# Recognition of an acidic helical surface by a nanobody

A helical surface that mixes carboxylates with hydrocarbon poses two problems at once: a binder must cover the nonpolar patches, yet leave each charged group with water or a polar partner. An archaeal DUF86 domain-containing protein presented such a surface to a nanobody. The structures and effects described here were all predicted by computation, and none was measured.

Target sequence: MGLNKQLRDVLEQLIDDTIMQSADFVNIARSFRPLVSNDADFALGIAVGEIIGGFYNYFTVMNRRVMNQEELLEMYYIIRGRAEEMKRAILGT

Starting nanobody: QVQLVESGGALVQPGGSLRLSCAASGFAVSKFGMSWYRQAPGKEREWVAAIRTYGGKTSYEDSVKGRFTISRDDARNTVYLQMNSLKPEDTAVYYCARLNKAQGFLSLYWGQGTQVTVSS

Predicted complex (target, then binder):
Amino acid sequence: MGLNKQLRDVLEQLIDDTIMQSADFVNIARSFRPLVSNDADFALGIAVGEIIGGFYNYFTVMNRRVMNQEELLEMYYIIRGRAEEMKRAILGT
Amino acid sequence: QVQLVESGGALVQPGGSLRLSCAASGFAVSKFGMSWYRQAPGKEREWVAAIRTYGGKTSYEDSVKGRFTISRDDARNTVYLQMNSLKPEDTAVYYCARLNKAQGFLSLYWGQGTQVTVSS
């Protein structure tokens, strides 16, 4: 496995925290109209982008190195595994 | 504004138990991921346990699993670490932490720590 248990927990908590911010992402998506026609998909993209960027920065600072390929793939796997949950939170906004 | 104050650290014999408390102010413990870390002399701070916001899911470092329990009391705005079957290798300063998410950065807010010493 790529990520240790502590790093997996931080990633999962970051996803939880990001879901709590779903209304903010929907509001951002609306501000891009009419350039963006699918608000929910755009909001999901913002949420996923914040998770990837936030976790990458956290990992690099705490471990004093960048993620390797196994760690990156596990990060993407975990994020994908929660994508339906994230989209439901966005759509329920 | 965010403040975390740990307490309950003591000298105990191997096999003993302790409960650590982390009193939080400036935020609600129910709305953030909360965790415990520890630092033994001459070593880096290591993760011990975490409790997530949603569902109250908990996770533990392998060496403490089954012996330590993280919990929170939302009414008292306090996080606990129940430590059972303590071993000399559990000797450390224990820190309560909250995940701090700022745009583009993740970090931890820390308390000042409480000393736990396990020796015969």

Numbering runs sequentially along each chain and follows no antibody scheme. Each round made substitutions in the parent sequence, the best nanobody up to that point, which was replaced only when a variant improved on it.

## CDR3 and CDR2 across the helices

Round 1 combined G to N at position 104 with L to T at position 106, both in CDR3. The glycine backbone had hydrogen-bonded to target N57, and the leucine had lain against target L14, G54 and Y58. Computed binding held level. The asparagine only grazed the target, while the threonine lost L14 but hydrogen-bonded to G54 and N57, and binder K101 gained a bond to target T18. Polar gains may have offset lost packing.

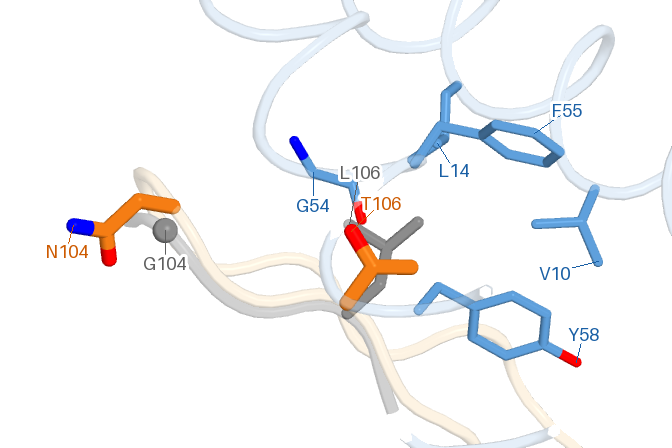
L to T at position 106 and G to N at position 104 near target L14, G54 and Y58, with old side chains gray, new ones orange and target residues blue. Here and below, any dashes link polar atoms that lie close in one sampled model; a bond that most other predictions lack is treated as absent in the text.

Round 2 paired R to S at position 52, in CDR2, with G to Y at position 104. The arginine had formed salt bridges with target E12 and D16, close to the like-charged R82, and the glycine had bonded to target N57. The pair was predicted to diminish binding. No reliable pose emerged, so neither substitution could be singled out.

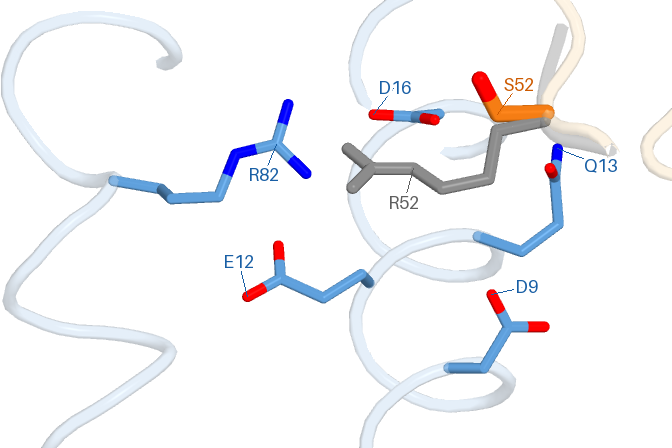
R to S at position 52, overlaid on the parent's pose near target E12, D16 and R82.

Round 3 made K to S at position 101, where the lysine had formed a salt bridge with target E50. Predicted binding hardly moved. The serine merely brushed target L14, D17 and Q21, suggesting that the bridge had been worth little, as is common for exposed ion pairs.

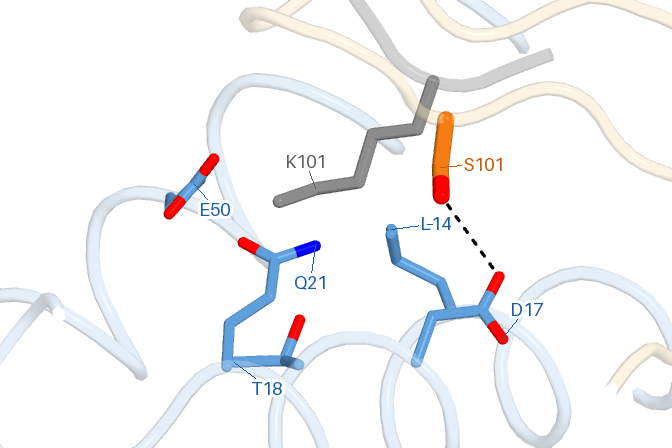
K to S at position 101, with target D17, Q21 and E50.

Round 4 joined A to V at position 50 with L to Y at position 99. The CDR2 alanine had just reached target D9, and the CDR3 leucine had rested on target V10. Computed binding went down. Both side chains grew, making crowding plausible, but the pose was too uncertain to tell.

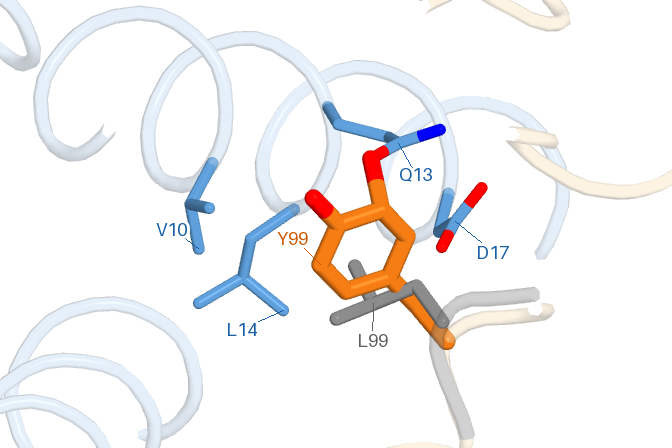
L to Y at position 99, with target V10, Q13 and L14.

Round 5 introduced L to W at position 108, a CDR3 site in faint contact with target Y58. This was predicted to boost binding and entered the parent sequence. The indole covered target V10 and hydrogen-bonded to Y58. A broad ring bearing a donor apparently suited this mixed patch, even though binder T53 lost its bonds to target Q13.

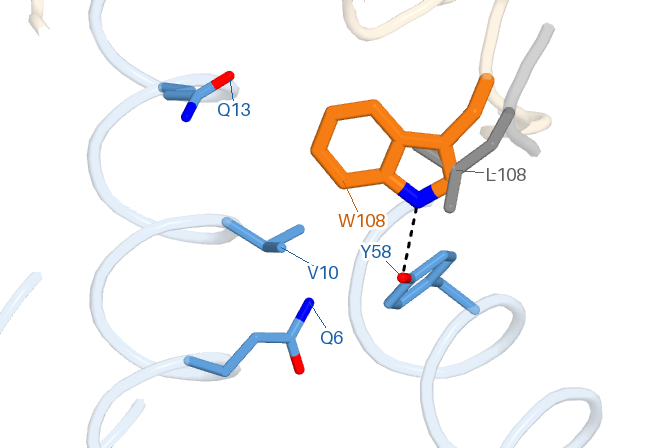
L to W at position 108, with target V10 and Y58.

## The tip of CDR2

Round 6 made Y to I at position 54, whose ring had leaned on target D16 and M20. Computed binding went up, and the substitution was carried forward. Isoleucine kept both contacts and added target I19, probably because its branched shape fitted that nonpolar surface better.

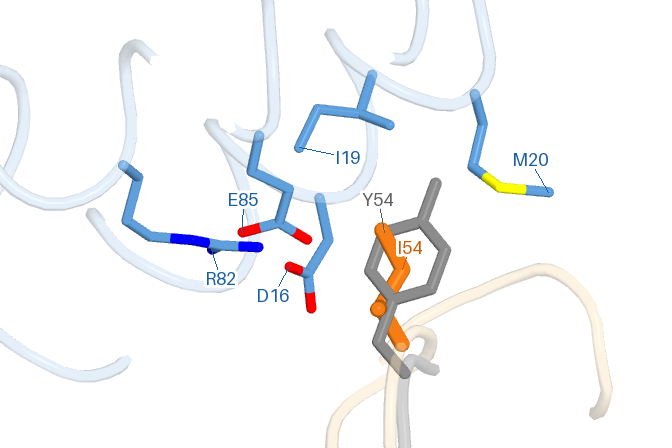
Y to I at position 54, with target D16, I19 and M20.

Round 7 tested T to R at position 53, which by then lay against target M20. The prediction was essentially unchanged, and threonine stayed. Arginine also touched M20 but found no salt bridge, while binder I54 lost target I19. An unpaired charge seemed to add nothing.

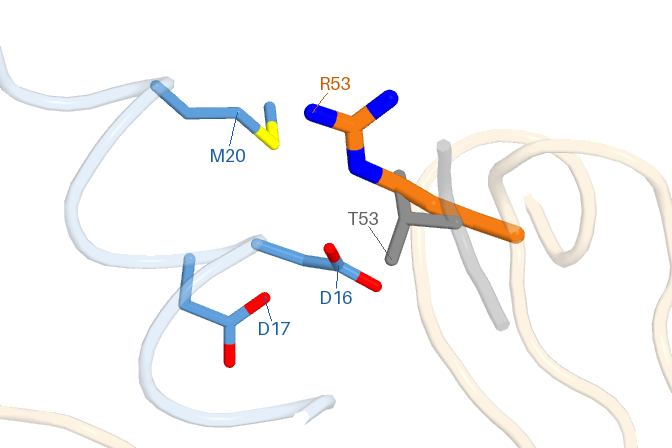
T to R at position 53, with target D16, D17 and M20.

## The nonpolar patch and the acidic ridge

Round 8 made L to N at position 106, where leucine sat among target L14, G54 and Y58. Computed binding fell steeply. Asparagine left all three and only skimmed target V61, in a shifted pose that cost binder Y37 its bond to target Q6 and binder W47 its contact with target K5. The amide was probably a poor match for the hydrocarbon of this patch.

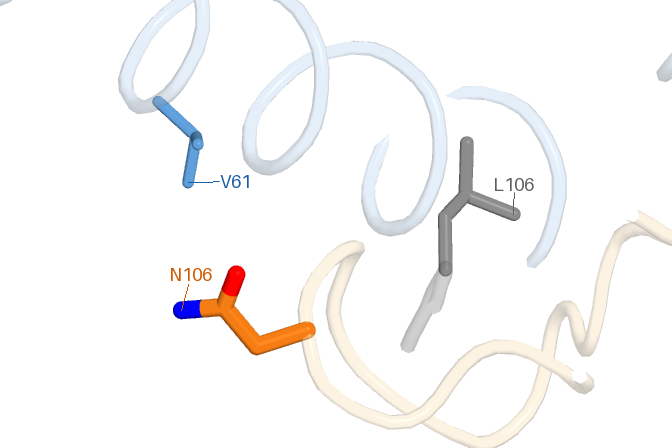
L to N at position 106 near target V61, with the old binder overlaid on the new pose.

Round 9 examined R to T at position 52, the partner of target E12 and D16. It was predicted to diminish binding greatly. The complex could not be placed reliably, but a short, neutral side chain presumably could not replace arginine among the carboxylates.

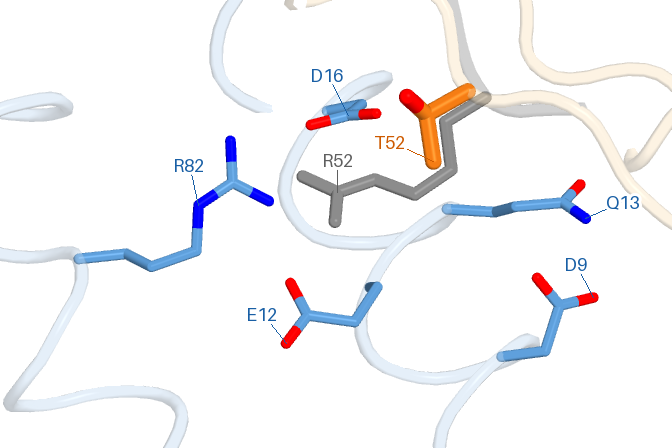
R to T at position 52, with target D9, E12 and D16.

Round 10 combined S to V at position 59, in CDR2, with K to S at position 101. The old serine had hydrogen-bonded to target D9, and the lysine had contacted target L14, Q21 and E50. Computed binding rose, and both substitutions joined the parent sequence.

Valine rested against target D9, and the new serine bonded to target D17. Binder R52 exchanged its bridges to target E12 and D16 for one to D9, moving clear of target R82 and perhaps easing repulsion. The neutral result of round 3 pointed toward the valine, but the parent had since changed, leaving the credit unresolved.

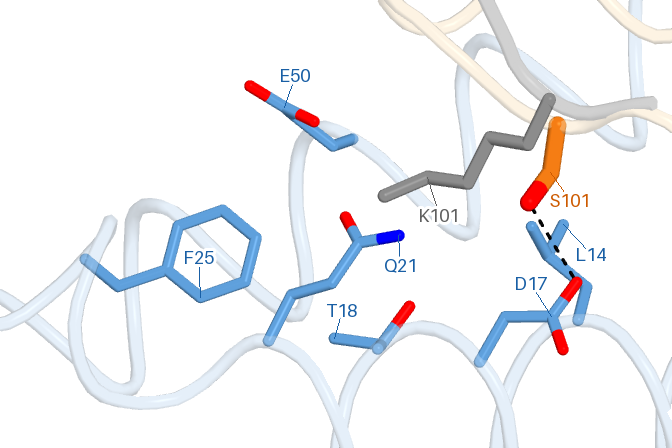
K to S at position 101, with target D17, Q21 and E50.

## Where the loops meet the helices

Round 11 made L to I at position 99, now in contact with target Q13. Computed binding went down sharply. Isoleucine still touched Q13, but the hydrogen bonds from binder S101 to target D17 and binder W108 to target Y58 disappeared, and binder R52 returned toward target R82. Branching nearer the backbone may have disturbed the seating of the loops.

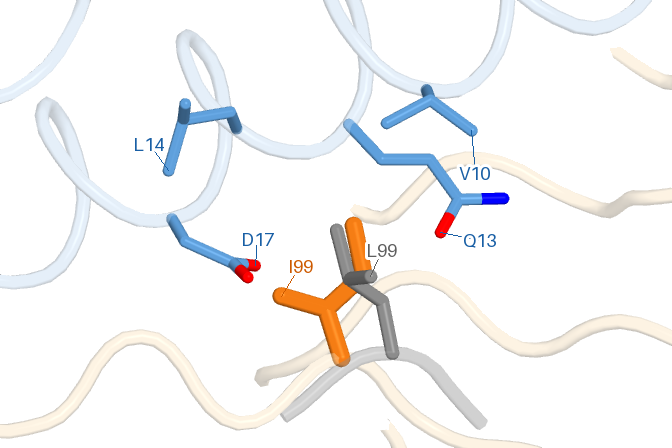
L to I at position 99, with target V10, Q13 and D17.

Round 12 tested I to V at position 54, which had covered target D16 and I19 and made a backbone hydrogen bond with D16. The substitution was predicted to diminish binding. Valine retained only the packing against D16, apparently being too short to reach I19.

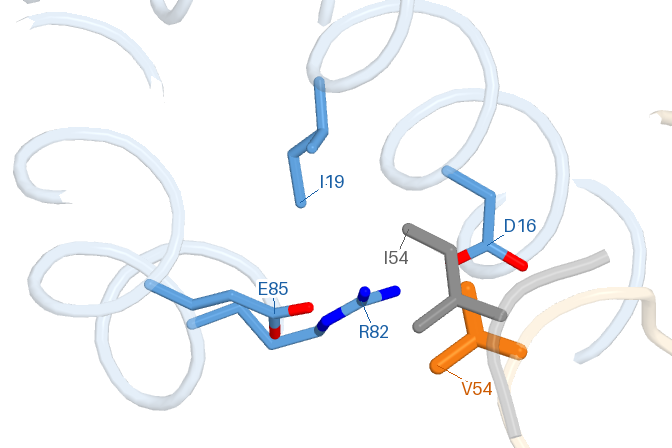
I to V at position 54, with target D16 and I19.

Round 13 paired S to R at position 101 with L to F at position 106. Serine had bonded to target D17, and leucine had contacted target L14, G54 and Y58. A large drop in computed binding followed. Arginine bridged to target E50, but phenylalanine missed Y58, and binder V59 lost target D9. The ring may have fitted poorly, although its effect was not isolated.

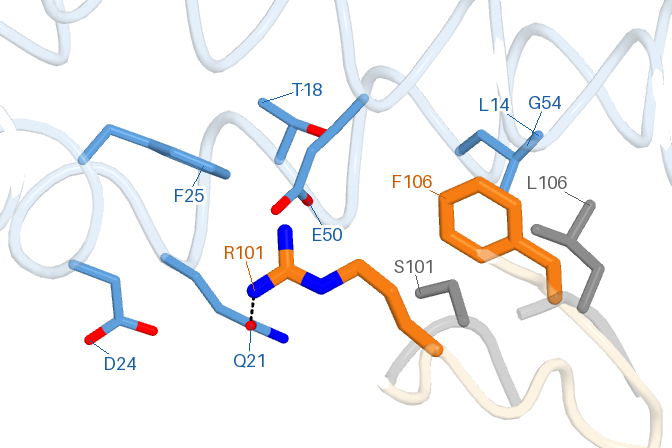
L to F at position 106 and S to R at position 101, with target L14, E50 and G54.

Round 14 combined R to T at position 52 with I to K at position 54. Arginine had engaged target D9 and E12, and isoleucine target D16 and I19. Predicted binding fell far below the parent's, and no dependable pose was found. Judging from round 9, losing the arginine could have sufficed, so the lysine's effect remained unknown.

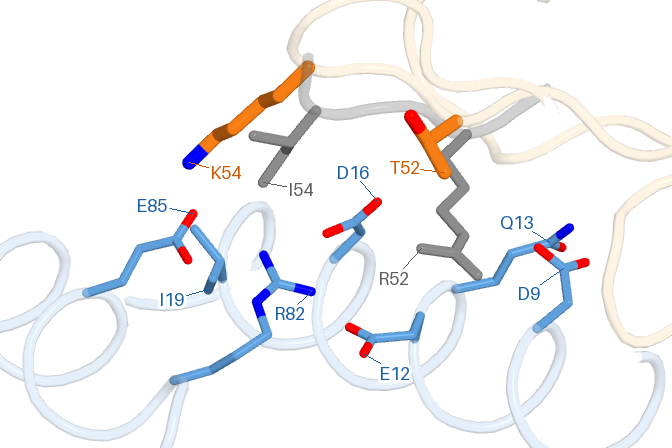
I to K at position 54 and R to T at position 52, overlaid on the parent's pose near target D9, D16 and I19.

Round 15 made L to I at position 106, against target L14, G54 and Y58. Computed binding stayed about the same, and leucine was retained. Isoleucine preserved all three contacts, suggesting that this patch accepted either branching pattern.

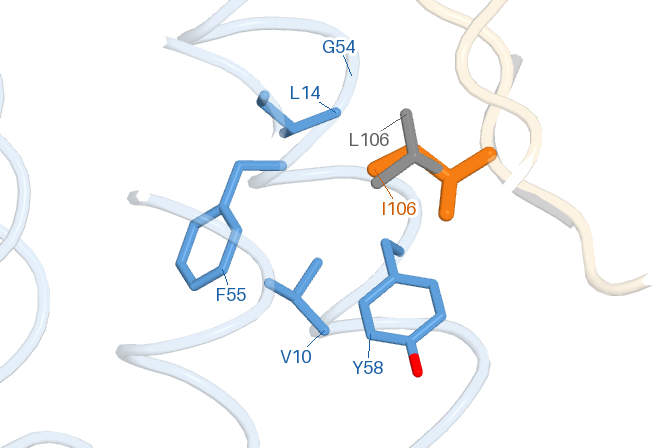
L to I at position 106, with target L14, G54 and Y58.

## CDR1 and its neighboring loops

Round 16 joined F to Y at position 32, in CDR1, with A to L at position 50. Phenylalanine had grazed target D17, and alanine target D9 and Q13. Together they were predicted to diminish binding severely, and the geometry was unresolved. As in round 4, position 50 may have lacked room, but it was never changed alone.

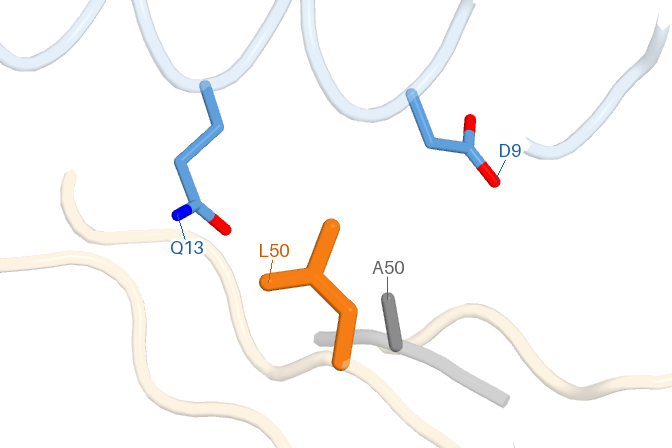
A to L at position 50, with target D9 and Q13.

Round 17 repeated R to T at position 52, with the arginine now bridging to target D9 and lying against E12. Computed binding again dropped steeply. No trustworthy pose resulted, and the arginine appeared to matter whichever carboxylate it paired with.

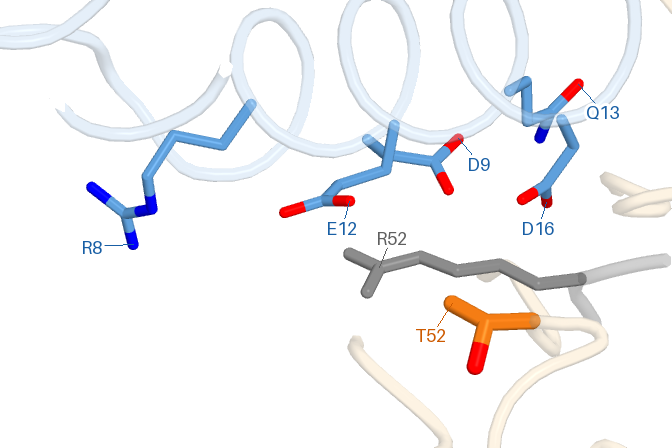
R to T at position 52, with target R8, D9 and E12.

Round 18 introduced G to T at position 33, a CDR1 site just touching target Q13. Predicted binding was much weaker. There were no reliable contacts to explain this, though threonine may have crowded the helix or strained a backbone suited to glycine.

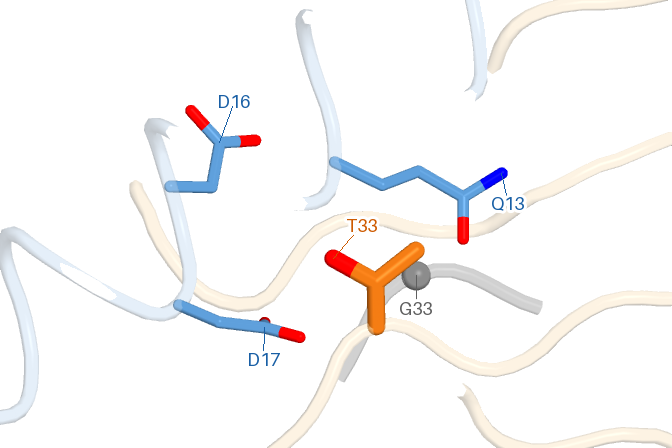
G to T at position 33, with target Q13, D16 and D17.

Round 19 made L to W at position 106, where leucine still met target L14, G54 and Y58. Computed binding went down by a wide margin. Tryptophan kept those partners and added a hydrogen bond to the G54 backbone, so the contacts did not explain the loss. Excess bulk was one possibility.

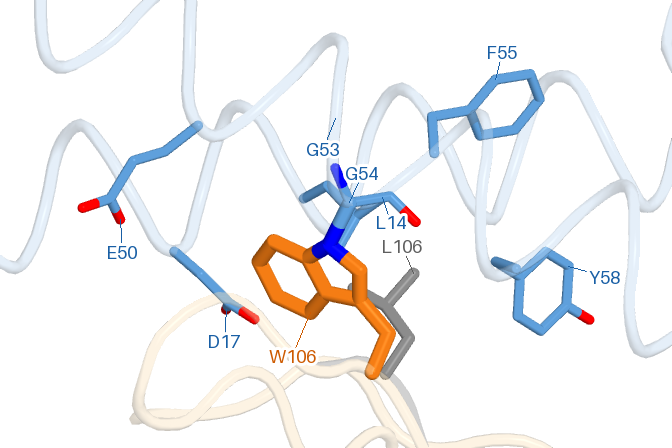
L to W at position 106, with target L14, G54 and Y58.

## The whole interface

The best design came from round 10 and carried I54, V59, S101 and W108. Its predicted binding was far better than that of the starting nanobody, and its interface was modelled with moderate confidence.

Final nanobody: QVQLVESGGALVQPGGSLRLSCAASGFAVSKFGMSWYRQAPGKEREWVAAIRTIGGKTVYEDSVKGRFTISRDDARNTVYLQMNSLKPEDTAVYYCARLNSAQGFLSWYWGQGTQVTVSS

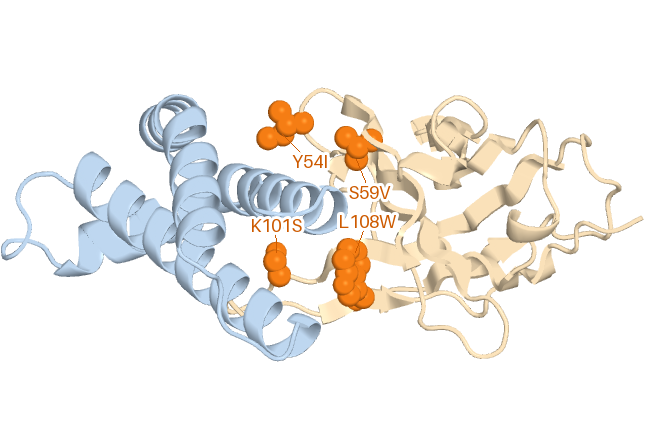
The final complex, with the target pale blue, the binder pale orange and side chains that differ from the start as orange spheres.

Along the acidic helix, the predictions favored arginine at binder position 52 to pair with a carboxylate, and isoleucine at 54 to reach target I19. They favored valine at 59 together with serine at 101, beside target D9 and D17 respectively. In CDR3 they also preferred leucine at 99, a medium aliphatic side chain at 106 for target L14, G54 and Y58, and tryptophan at 108 to span target V10 and Y58. Binder framework residues Y37, W47, Y60 and D62 met target K5 and Q6, but were never varied.

The predictions disfavored a short, neutral residue at binder position 52, valine at 54, isoleucine at 99, asparagine or tryptophan at 106, and threonine in place of glycine at 33. Less certainly, they argued against enlarging alanine at 50. Despite the target's acidity, positive charge at 53 or 101 brought no computed advantage: the favored binder combined a well-placed arginine with closely sized nonpolar side chains.